# Designing a nanobody against a pig CARD domain

The target is the CARD domain of a putative inhibitor of apoptosis from Sus scrofa.

Target sequence: EPPNDLSLIRKNRMALFQHLTCVLPILDSLLIARVISEQEHDVIKQKTQTSLQARELIDIILVKGNYAATIFKNSLQEIDPMLYKHLFVQQ

Starting nanobody, numbered sequentially along the chain: QVQLQESGGGLVQPGGSLRLSCAASGSTYSIYLMGWYRQAPGKQREPVAISANGGEKVYAEPVKGRFTISRDNAQNKVYLQMNSLKPEDTAVYYCWLLRIRSRKDSWGQGTQVTVSS

Modelled complex:
């Protein structure tokens, strides 16, 4: 049974909190894809620490489901390919 | 710039099938998502299915098991096979593409799908 994108993100939740730094471009992709609202986007954007932004982003993806998870995974692959490979390829 | 051209919509009876096609022209060298959204009258445009460049597919719950998205990366085409159609599937269906790095999307003009007796 291959894991789905949501389960992979859940499995890597803590590593994403610690290492994800390019939060805002991924957040924009979710808004463009209509997965999150303007309000959800703005709440995360206003946080002053990248670690808080990453925590809220990952937690909102886990709430929104597989559609959001797929957008996140593909966005990470483009934006931070080294983190992508570390978390999703080399496990 | 990416331009999207849709085809395949129409009128069909409940239980019937349709296949939508969408061709993308323009950039072919970046990671992107392609998919289908739909909008029924008076409702918000909602996702139906997406296909990622790496082959992952995601479906909205109301269409799982009935719709199949497929993608031809060599020709930059995406397809939506719609089986077991229901009146609630009636909507304008839009092809959609997202270029992740530039954070720019593109939409087709829409193709009407009508499911009625």
């Amino acid at each position: 049974e291959p894991p789905n994108d949501l389960s992979l993100i859940r499995k890597n939740r803590m590593a994403l909190f610690q290492h994800l730094t390019c939060v805002l471009p991924i957040l924009d992709s979710l808004l463009i894809a209509r997965v999150i609202s303007e309000q959800e986007h703005d709440v995360i954007k206003q946080k002053t620490q990248t670690s808080l932004q990453a925590r809220e982003l990952i937690d909102i993806i886990l709430v929104k489901g597989n559609y959001a998870a797929t957008i996140f995974k593909n966005s990470l692959q483009e934006i931070d390919p080294m983190l992508y490979k570390h978390l999703f390829v080399q496990q | 710039q990416v331009q999207l051209q849709e085809s395949g919509g129409g009128l069909v009876q409940p239980g019937g099938s349709l296949r939508l096609s969408c061709a993308a022209s323009g950039s072919t060298y970046s990671i992107y998502l392609m998919g289908w959204y739909r909008q029924a009258p008076g409702k918000q445009r909602e996702p139906v299915a997406i296909s990622a460049n790496g082959g992952e597919k995601v479906y909205a719950e109301p269409v799982k098991g009935r719709f199949t998205i497929s993608r031809d990366n060599a020709q930059n085409k995406v397809y939506l096979q719609m089986n077991s159609l229901k009146p609630e599937d009636t909507a304008v269906y839009y092809c959609w593409l997202l270029r992740i790095r530039s954070r720019k999307d593109s939409w087709g003009q829409g193709t009407q799908v009508t499911v009625s007796s």

All structures and binding outcomes described here are computed predictions, and none comes from an experiment.

1. What does Val58Glu, in the nanobody's CDR2, do to the starting design? The modelled interface deteriorates sharply. Val58 lies against the target's Asn66, Tyr67 and Thr70, whereas the variant cannot be placed reliably on the target. A charged group is probably costly where a small hydrophobic one was packed. The starting sequence remains the working design.

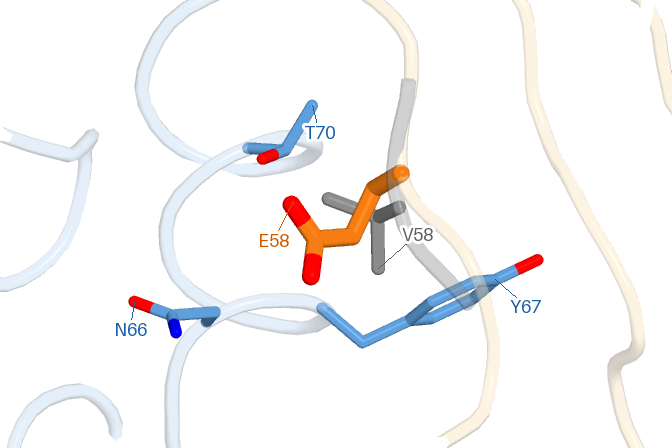
Val58Glu, with the old side chain in gray, the new one in orange, and target residues Asn66, Tyr67 and Thr70 in blue. Each close-up shows one of several predicted models, with close polar atoms joined by dashes; some don't hold up in repeat predictions, and the text doesn't count them.

2. How does the design fare with Ala52Leu in CDR2 and Arg101Lys in CDR3? The predicted effect is negative, and neither is kept. Ala52 only grazes target Thr70 and Asn74, while Arg101 rests on target Glu78. No dependable binding arrangement emerges, so the added bulk at 52 cannot be separated from the change of basic group at 101.

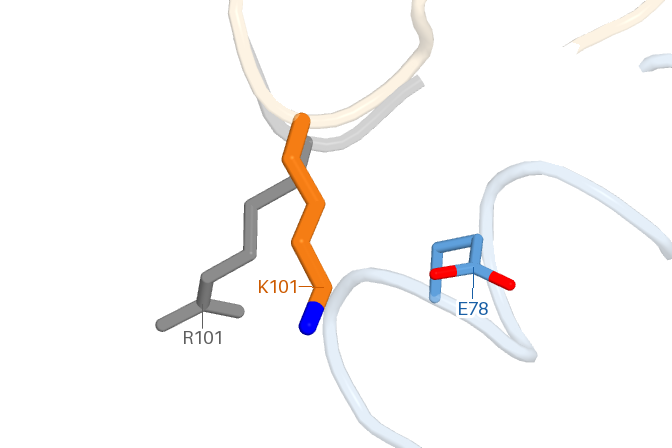
Arg101Lys beside target Glu78.

3. What follows from Ile31Trp in CDR1 together with Glu56Thr in CDR2? The modelled interface is essentially unchanged, and the working design stays. Tryptophan meets the same target residues as isoleucine, Gln77 and Glu78. Threonine gives up a salt bridge to target Lys73 but also removes a negative charge near target Asp5, two effects that may offset each other.

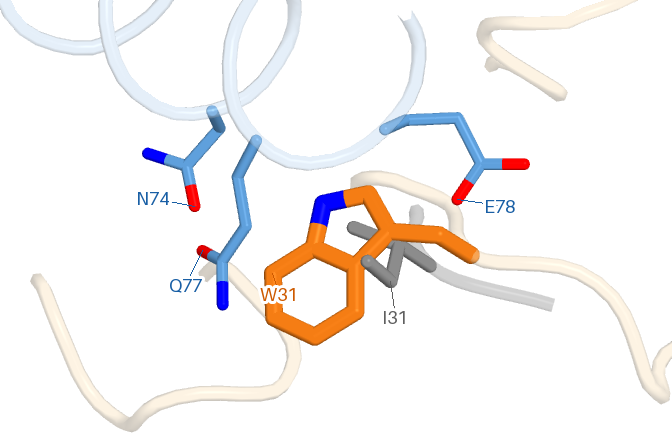
Ile31Trp with target Asn74, Gln77 and Glu78.

4. Do Ile50Leu in CDR2 and Leu98Gln in CDR3 help or hurt? Their predicted effect is strongly negative, and the variant is set aside. Ile50 sits against target Tyr67 and Leu98 against target Ser29, but the mutated nanobody finds no convincing position. Turning a hydrophobic side chain polar is the larger chemical change, though this pair alone cannot assign the blame.

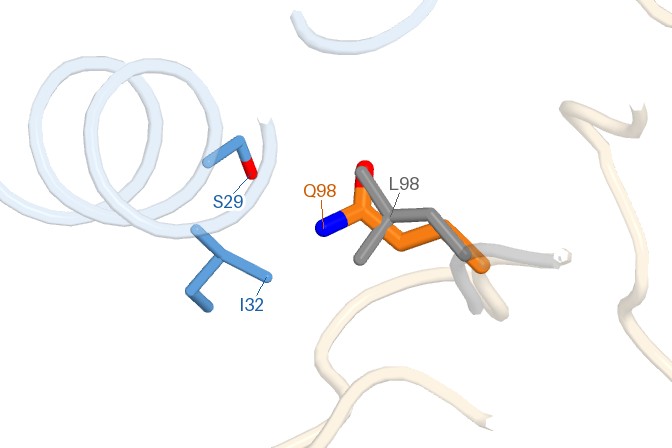
Leu98Gln, overlaid on the working design's pose, with target Ser29 and Ile32.

5. What happens with Ile31Pro in CDR1 and Arg101Trp in CDR3? The modelled interface deteriorates, so both are dropped. The original residues each touch target Glu78, and Ile31 also reaches Gln77. Proline may constrain the loop, and tryptophan removes a positive charge beside an acidic residue, but the variant's placement is too uncertain to confirm either idea.

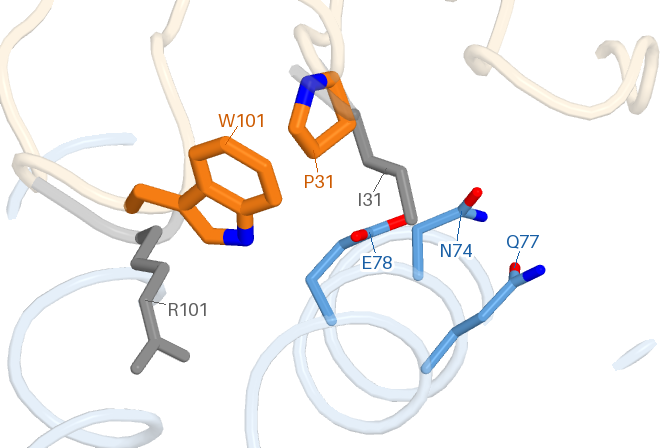
Ile31Pro and Arg101Trp near target Asn74, Gln77 and Glu78.

6. How do Leu33Gln, Val58Asn and Arg103Thr, one in each CDR, act together? The predicted effect is severely negative, and none is retained. In the working design, Leu33 covers target Ile71 and Asn74, Val58 meets the patch around target Tyr67, and Arg103 touches target Pro25 and pairs with Asp28. The variant has no trustworthy fit, plausibly because two hydrophobic residues and a salt bridge go at once.

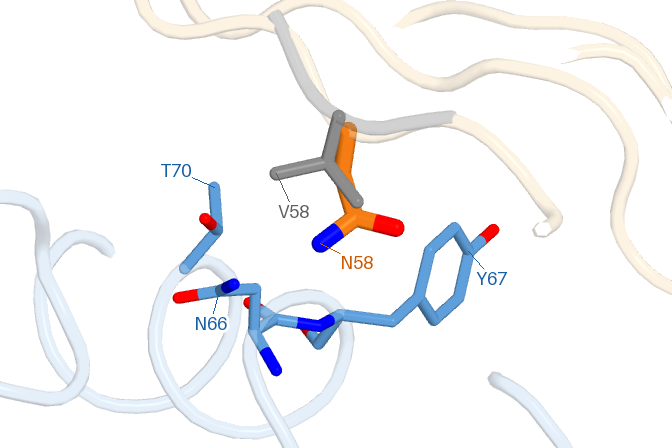
Val58Asn, superimposed on the working design's pose, with target Asn66, Tyr67 and Thr70.

7. What comes of Ile31Ser in CDR1 with Asn53His in CDR2? The modelled interface improves, and this variant becomes the working design. Ser31 exchanges packing against target Gln77 and Glu78 for a hydrogen bond to Glu78, and the nanobody's Glu56 gains one to target Asn74. Position 53 makes no lasting contact before or after. A small hydroxyl group seems suited to this polar spot, although an indirect contribution from histidine remains possible.

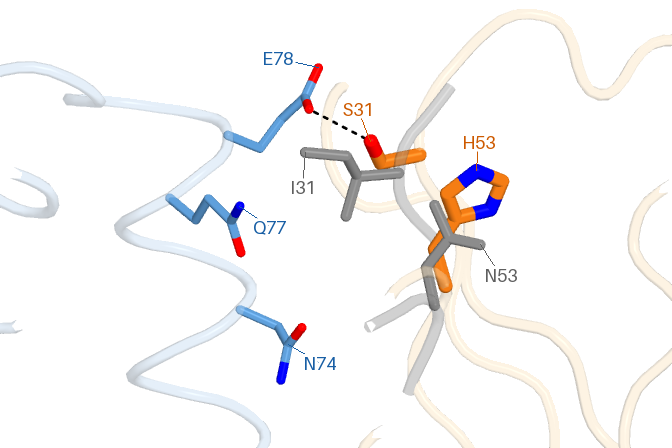
Ile31Ser and Asn53His with target Asn74, Gln77 and Glu78.

8. What does Ile50Leu in CDR2 do by itself? The predicted effect is positive, and the mutation is carried forward. Leucine keeps the contact with target Tyr67 and adds Thr70, perhaps because branching farther from the backbone fits this helix better. That points to Leu98Gln as the likelier problem in variant 4, though the surrounding sequence has since changed.

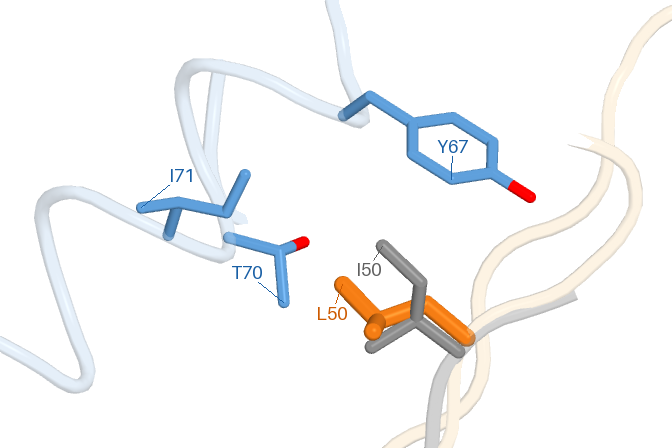
Ile50Leu beside target Tyr67, Thr70 and Ile71.

9. How does the design respond to Leu33Trp in CDR1? The modelled interface deteriorates greatly, and the working design keeps leucine. That residue packs against target Ile71 and Asn74, while the tryptophan variant yields no reliable complex. The large ring may be hard to accommodate among the present neighbours.

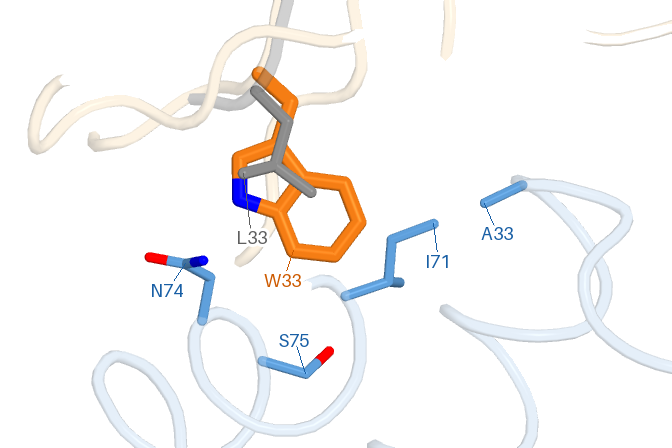
Leu33Trp with target Ala33, Ile71, Asn74 and Ser75.

10. What if Leu33Trp comes with Ala52Phe in CDR2 and Arg103Leu in CDR3? The modelled interface improves, and all three enter the working design. Trp33 retains target Ile71 and Asn74 and extends to Ser75. Where alanine merely brushed Asn74, Phe52 lies across target Thr70, Ile71 and Asn74, and the nanobody's Leu50 now reaches Ile71 too. Leu103 trades target Pro25 and the Asp28 salt bridge for Ser29 and Ile32. Some packing is lost at nanobody positions 58, 100 and 101. Since tryptophan alone was unfavorable, its effect appears to depend on one or both partners, possibly through a shared hydrophobic cluster around target Ile71.

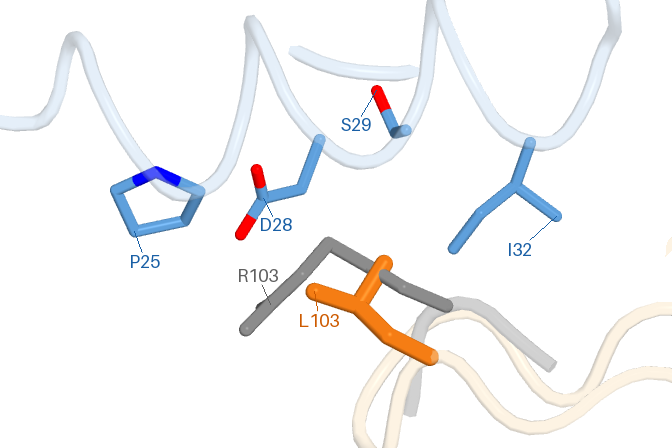
Arg103Leu with target Pro25, Asp28, Ser29 and Ile32.

11. What is the effect of Phe52Tyr and Tyr59Phe in CDR2, plus Leu103Phe in CDR3? It is predicted to be strongly negative, and the variant is discarded. Phe52 and Leu103 both pack against target helices, whereas Tyr59 hardly reaches target Tyr67. An extra hydroxyl at 52 or a ring at 103 could crowd the interface, but there is no credible bound structure in which to check.

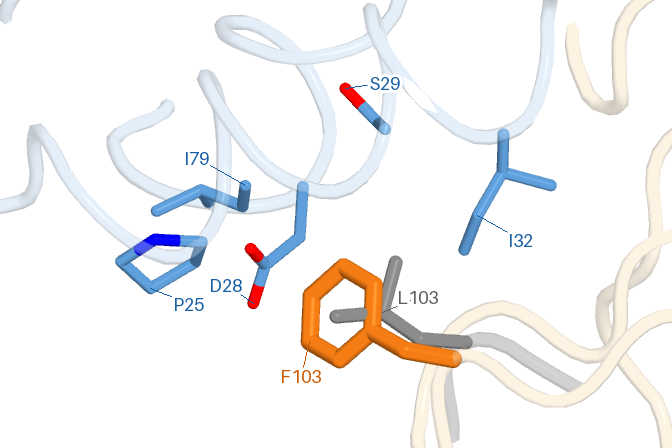
Leu103Phe among target Pro25, Asp28, Ser29, Ile32 and Ile79.

12. Where do Phe52Ile and Glu56Ser in CDR2, with Asp105Tyr in CDR3, take the design? The modelled interface deteriorates steeply, and none is adopted. The mutations remove the ring over target Ile71, the carboxylate that engages target Lys73 and Asn74, and the small residue beside target Ile32. With the variant's position unresolved, any of these could be responsible.

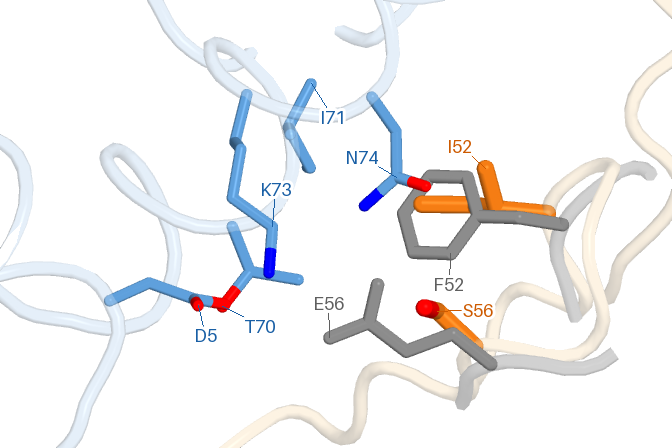
Phe52Ile and Glu56Ser with target Asp5, Thr70, Ile71, Lys73 and Asn74.

13. How does the CDR2 pair Phe52Tyr and Tyr59Ile perform? The predicted effect is heavily negative, leaving the working design as it is. The variant settles into no clear binding mode. Both Tyr52 variants fare badly, suggesting that a hydroxyl is unwelcome where Phe52 meets target Thr70, Ile71 and Asn74. However, both also replace Tyr59, which might support the loop despite its faint target contact.

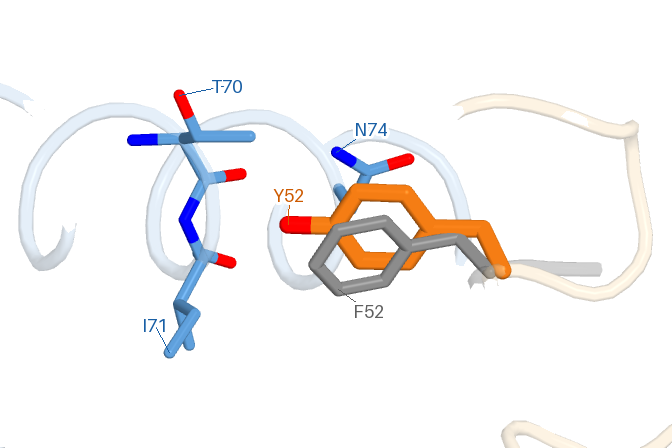
Phe52Tyr, laid over the working design's pose, with target Thr70, Ile71 and Asn74.

14. What do Val58Leu in CDR2 and Leu103Ser in CDR3 bring? The modelled interface deteriorates, and the pair is not kept. Leu58 adds target Ile71 to its contacts with Tyr67 and Thr70, and the nanobody's Leu98 gains target Ile32. Ser103, however, only skims target Asp28 and Ile32, where leucine sat against Ser29 and Ile32. That lost packing is the more plausible cause.

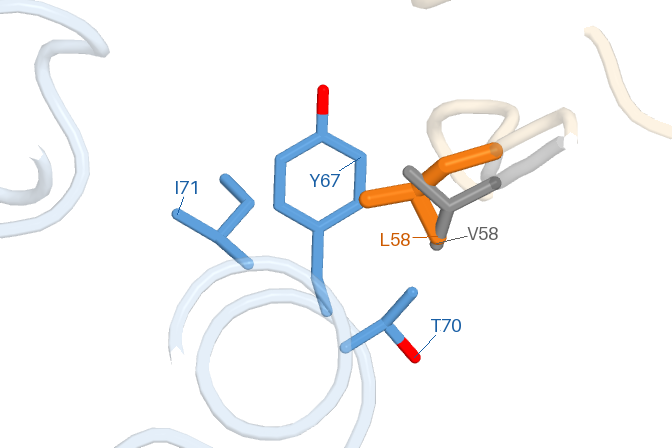
Val58Leu next to target Tyr67, Thr70 and Ile71.

15. What results from Phe52Ala in CDR2 combined with Asp105Phe in CDR3? A large negative effect is predicted, and both are rejected. Alanine cannot span target Thr70, Ile71 and Asn74 as the ring does, and the variant lacks a well-defined position. It recreates the Trp33 and Ala52 pairing of variant 9, consistent with tryptophan needing Phe52, although new bulk near target Ile32 may also matter.

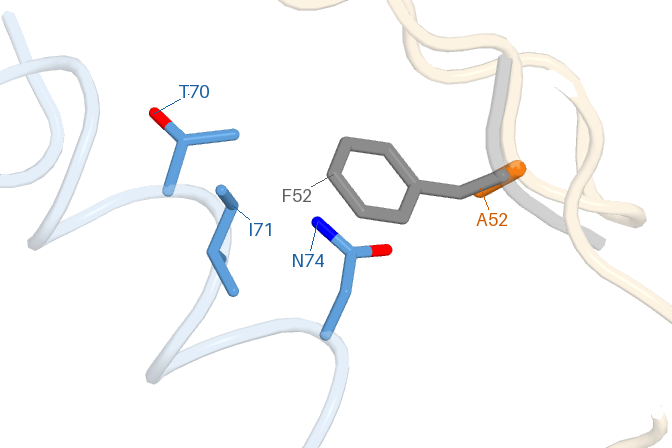
Phe52Ala, overlaid on the working design's pose, with target Thr70, Ile71 and Asn74.

16. How do Gly54Asn and Val58Leu in CDR2, with Asp105Glu in CDR3, affect the design? The predicted effect is roughly neutral, so the working design stands. Asn54 hydrogen-bonds to target Asn74 and Gln77 where glycine had no steady partner. Glu105 keeps target Ile32 and adds a salt bridge to Arg34. Leu58 reaches target Ile71 as the nanobody's Leu50 loses it. The contacts do not explain why the new polar bonds bring no net gain.

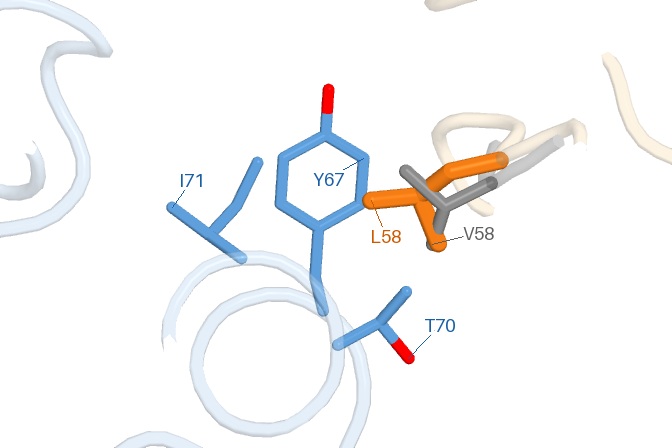
Val58Leu with target Tyr67, Thr70 and Ile71.

17. What about Trp33Ser, Tyr59Arg and Leu98Phe, spread across the three CDRs? The modelled interface deteriorates drastically, and none goes forward. Trp33 covers target Ile71, Asn74 and Ser75, while Tyr59 and Leu98 lightly touch target Tyr67 and Ile32, respectively. Losing the broad ring is a natural suspect, but the mutations are not separated and the new contacts cannot be determined.

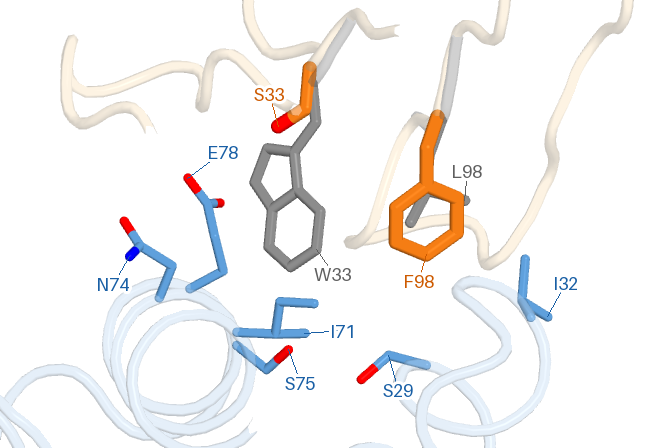
Trp33Ser and Leu98Phe with target Ser29, Ile32, Ile71, Asn74, Ser75 and Glu78.

18. How does Trp33Thr in CDR1 fare alongside Tyr59Val in CDR2? The predicted effect is strongly negative, and the working design is retained. Thr33 loses tryptophan's hold on target Ile71, Asn74 and Ser75, and the hydrogen bond from the nanobody's Ser31 to target Glu78 disappears. Position 59 still just grazes target Tyr67, which the nanobody's Ala60 now packs against. The damage therefore seems to lie mainly in CDR1.

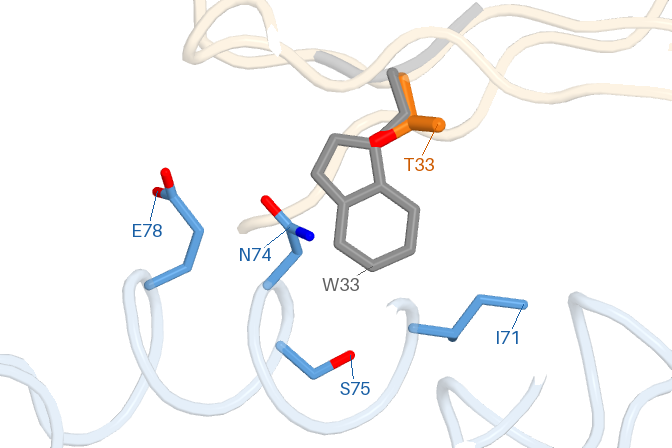
Trp33Thr with target Ile71, Asn74, Ser75 and Glu78.

19. What does Leu103Ile in CDR3 do on its own? The modelled interface holds about steady, and leucine stays. Isoleucine keeps target Ile32 and swaps Ser29 for Pro25 and Asp28, while the nanobody's Leu98 takes over from Trp96 against Ile32. Either branched hydrophobic side chain appears adequate here.

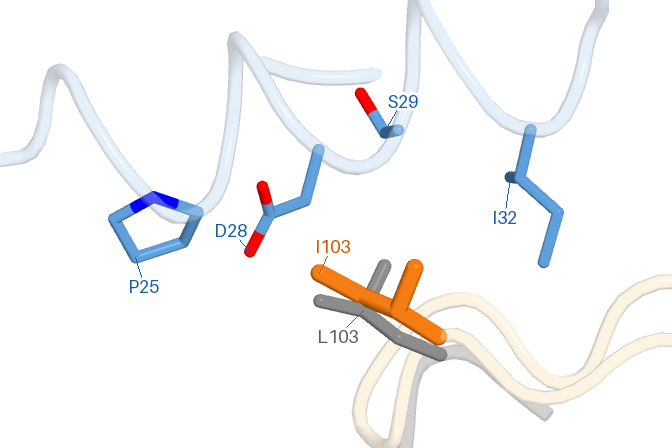
Leu103Ile beside target Pro25, Asp28, Ser29 and Ile32.

The best design overall is variant 10, which carries Ile31Ser, Leu33Trp, Ile50Leu, Ala52Phe, Asn53His and Arg103Leu. Its modelled interface is much improved over the start and is predicted with confidence.

Final sequence: QVQLQESGGGLVQPGGSLRLSCAASGSTYSSYWMGWYRQAPGKQREPVALSFHGGEKVYAEPVKGRFTISRDNAQNKVYLQMNSLKPEDTAVYYCWLLRIRSLKDSWGQGTQVTVSS

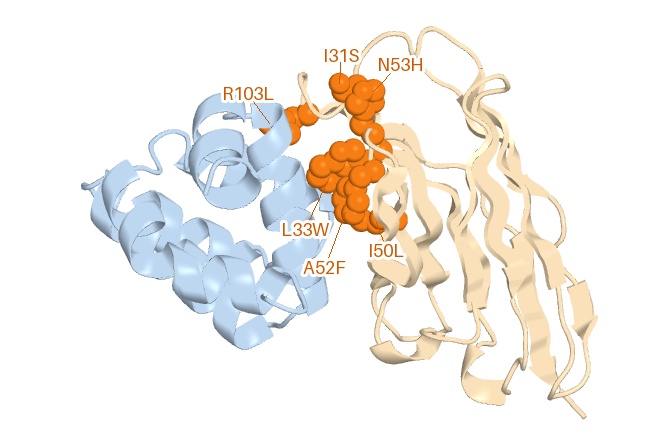
The whole final complex, with the target in pale blue, the nanobody in pale orange, and side chains that differ from the start as orange spheres.

For this target, the predictions favor hydrophobic coverage of the helix bearing Tyr67, Thr70, Ile71 and Asn74. The nanobody supplies it with tryptophan at 33 and phenylalanine at 52 together, leucine at 50, and an aliphatic side chain at 58. Along the polar edge they favor complementary partners: Ser31 hydrogen-bonds to target Glu78, Arg101 forms a salt bridge with it in the final model, and Glu56 engages target Lys73 and Asn74. At a second patch, around target Ile32 and Ala33, leucine or isoleucine suits nanobody position 103, supported by Trp96 and by a hydrogen bond from framework Tyr37 to the backbone of target Ala33.

Single mutations argue against glutamate at nanobody position 58 and against introducing Trp33 without its partners. Less directly, combined mutations suggest avoiding small polar residues at 33 or 103, glutamine at 98, and replacements for Phe52 or Tyr59 once Trp33 is present. Extra hydrogen bonds and salt bridges do not guarantee better predicted binding, and the favored design keeps both hydrophobic patches closely covered.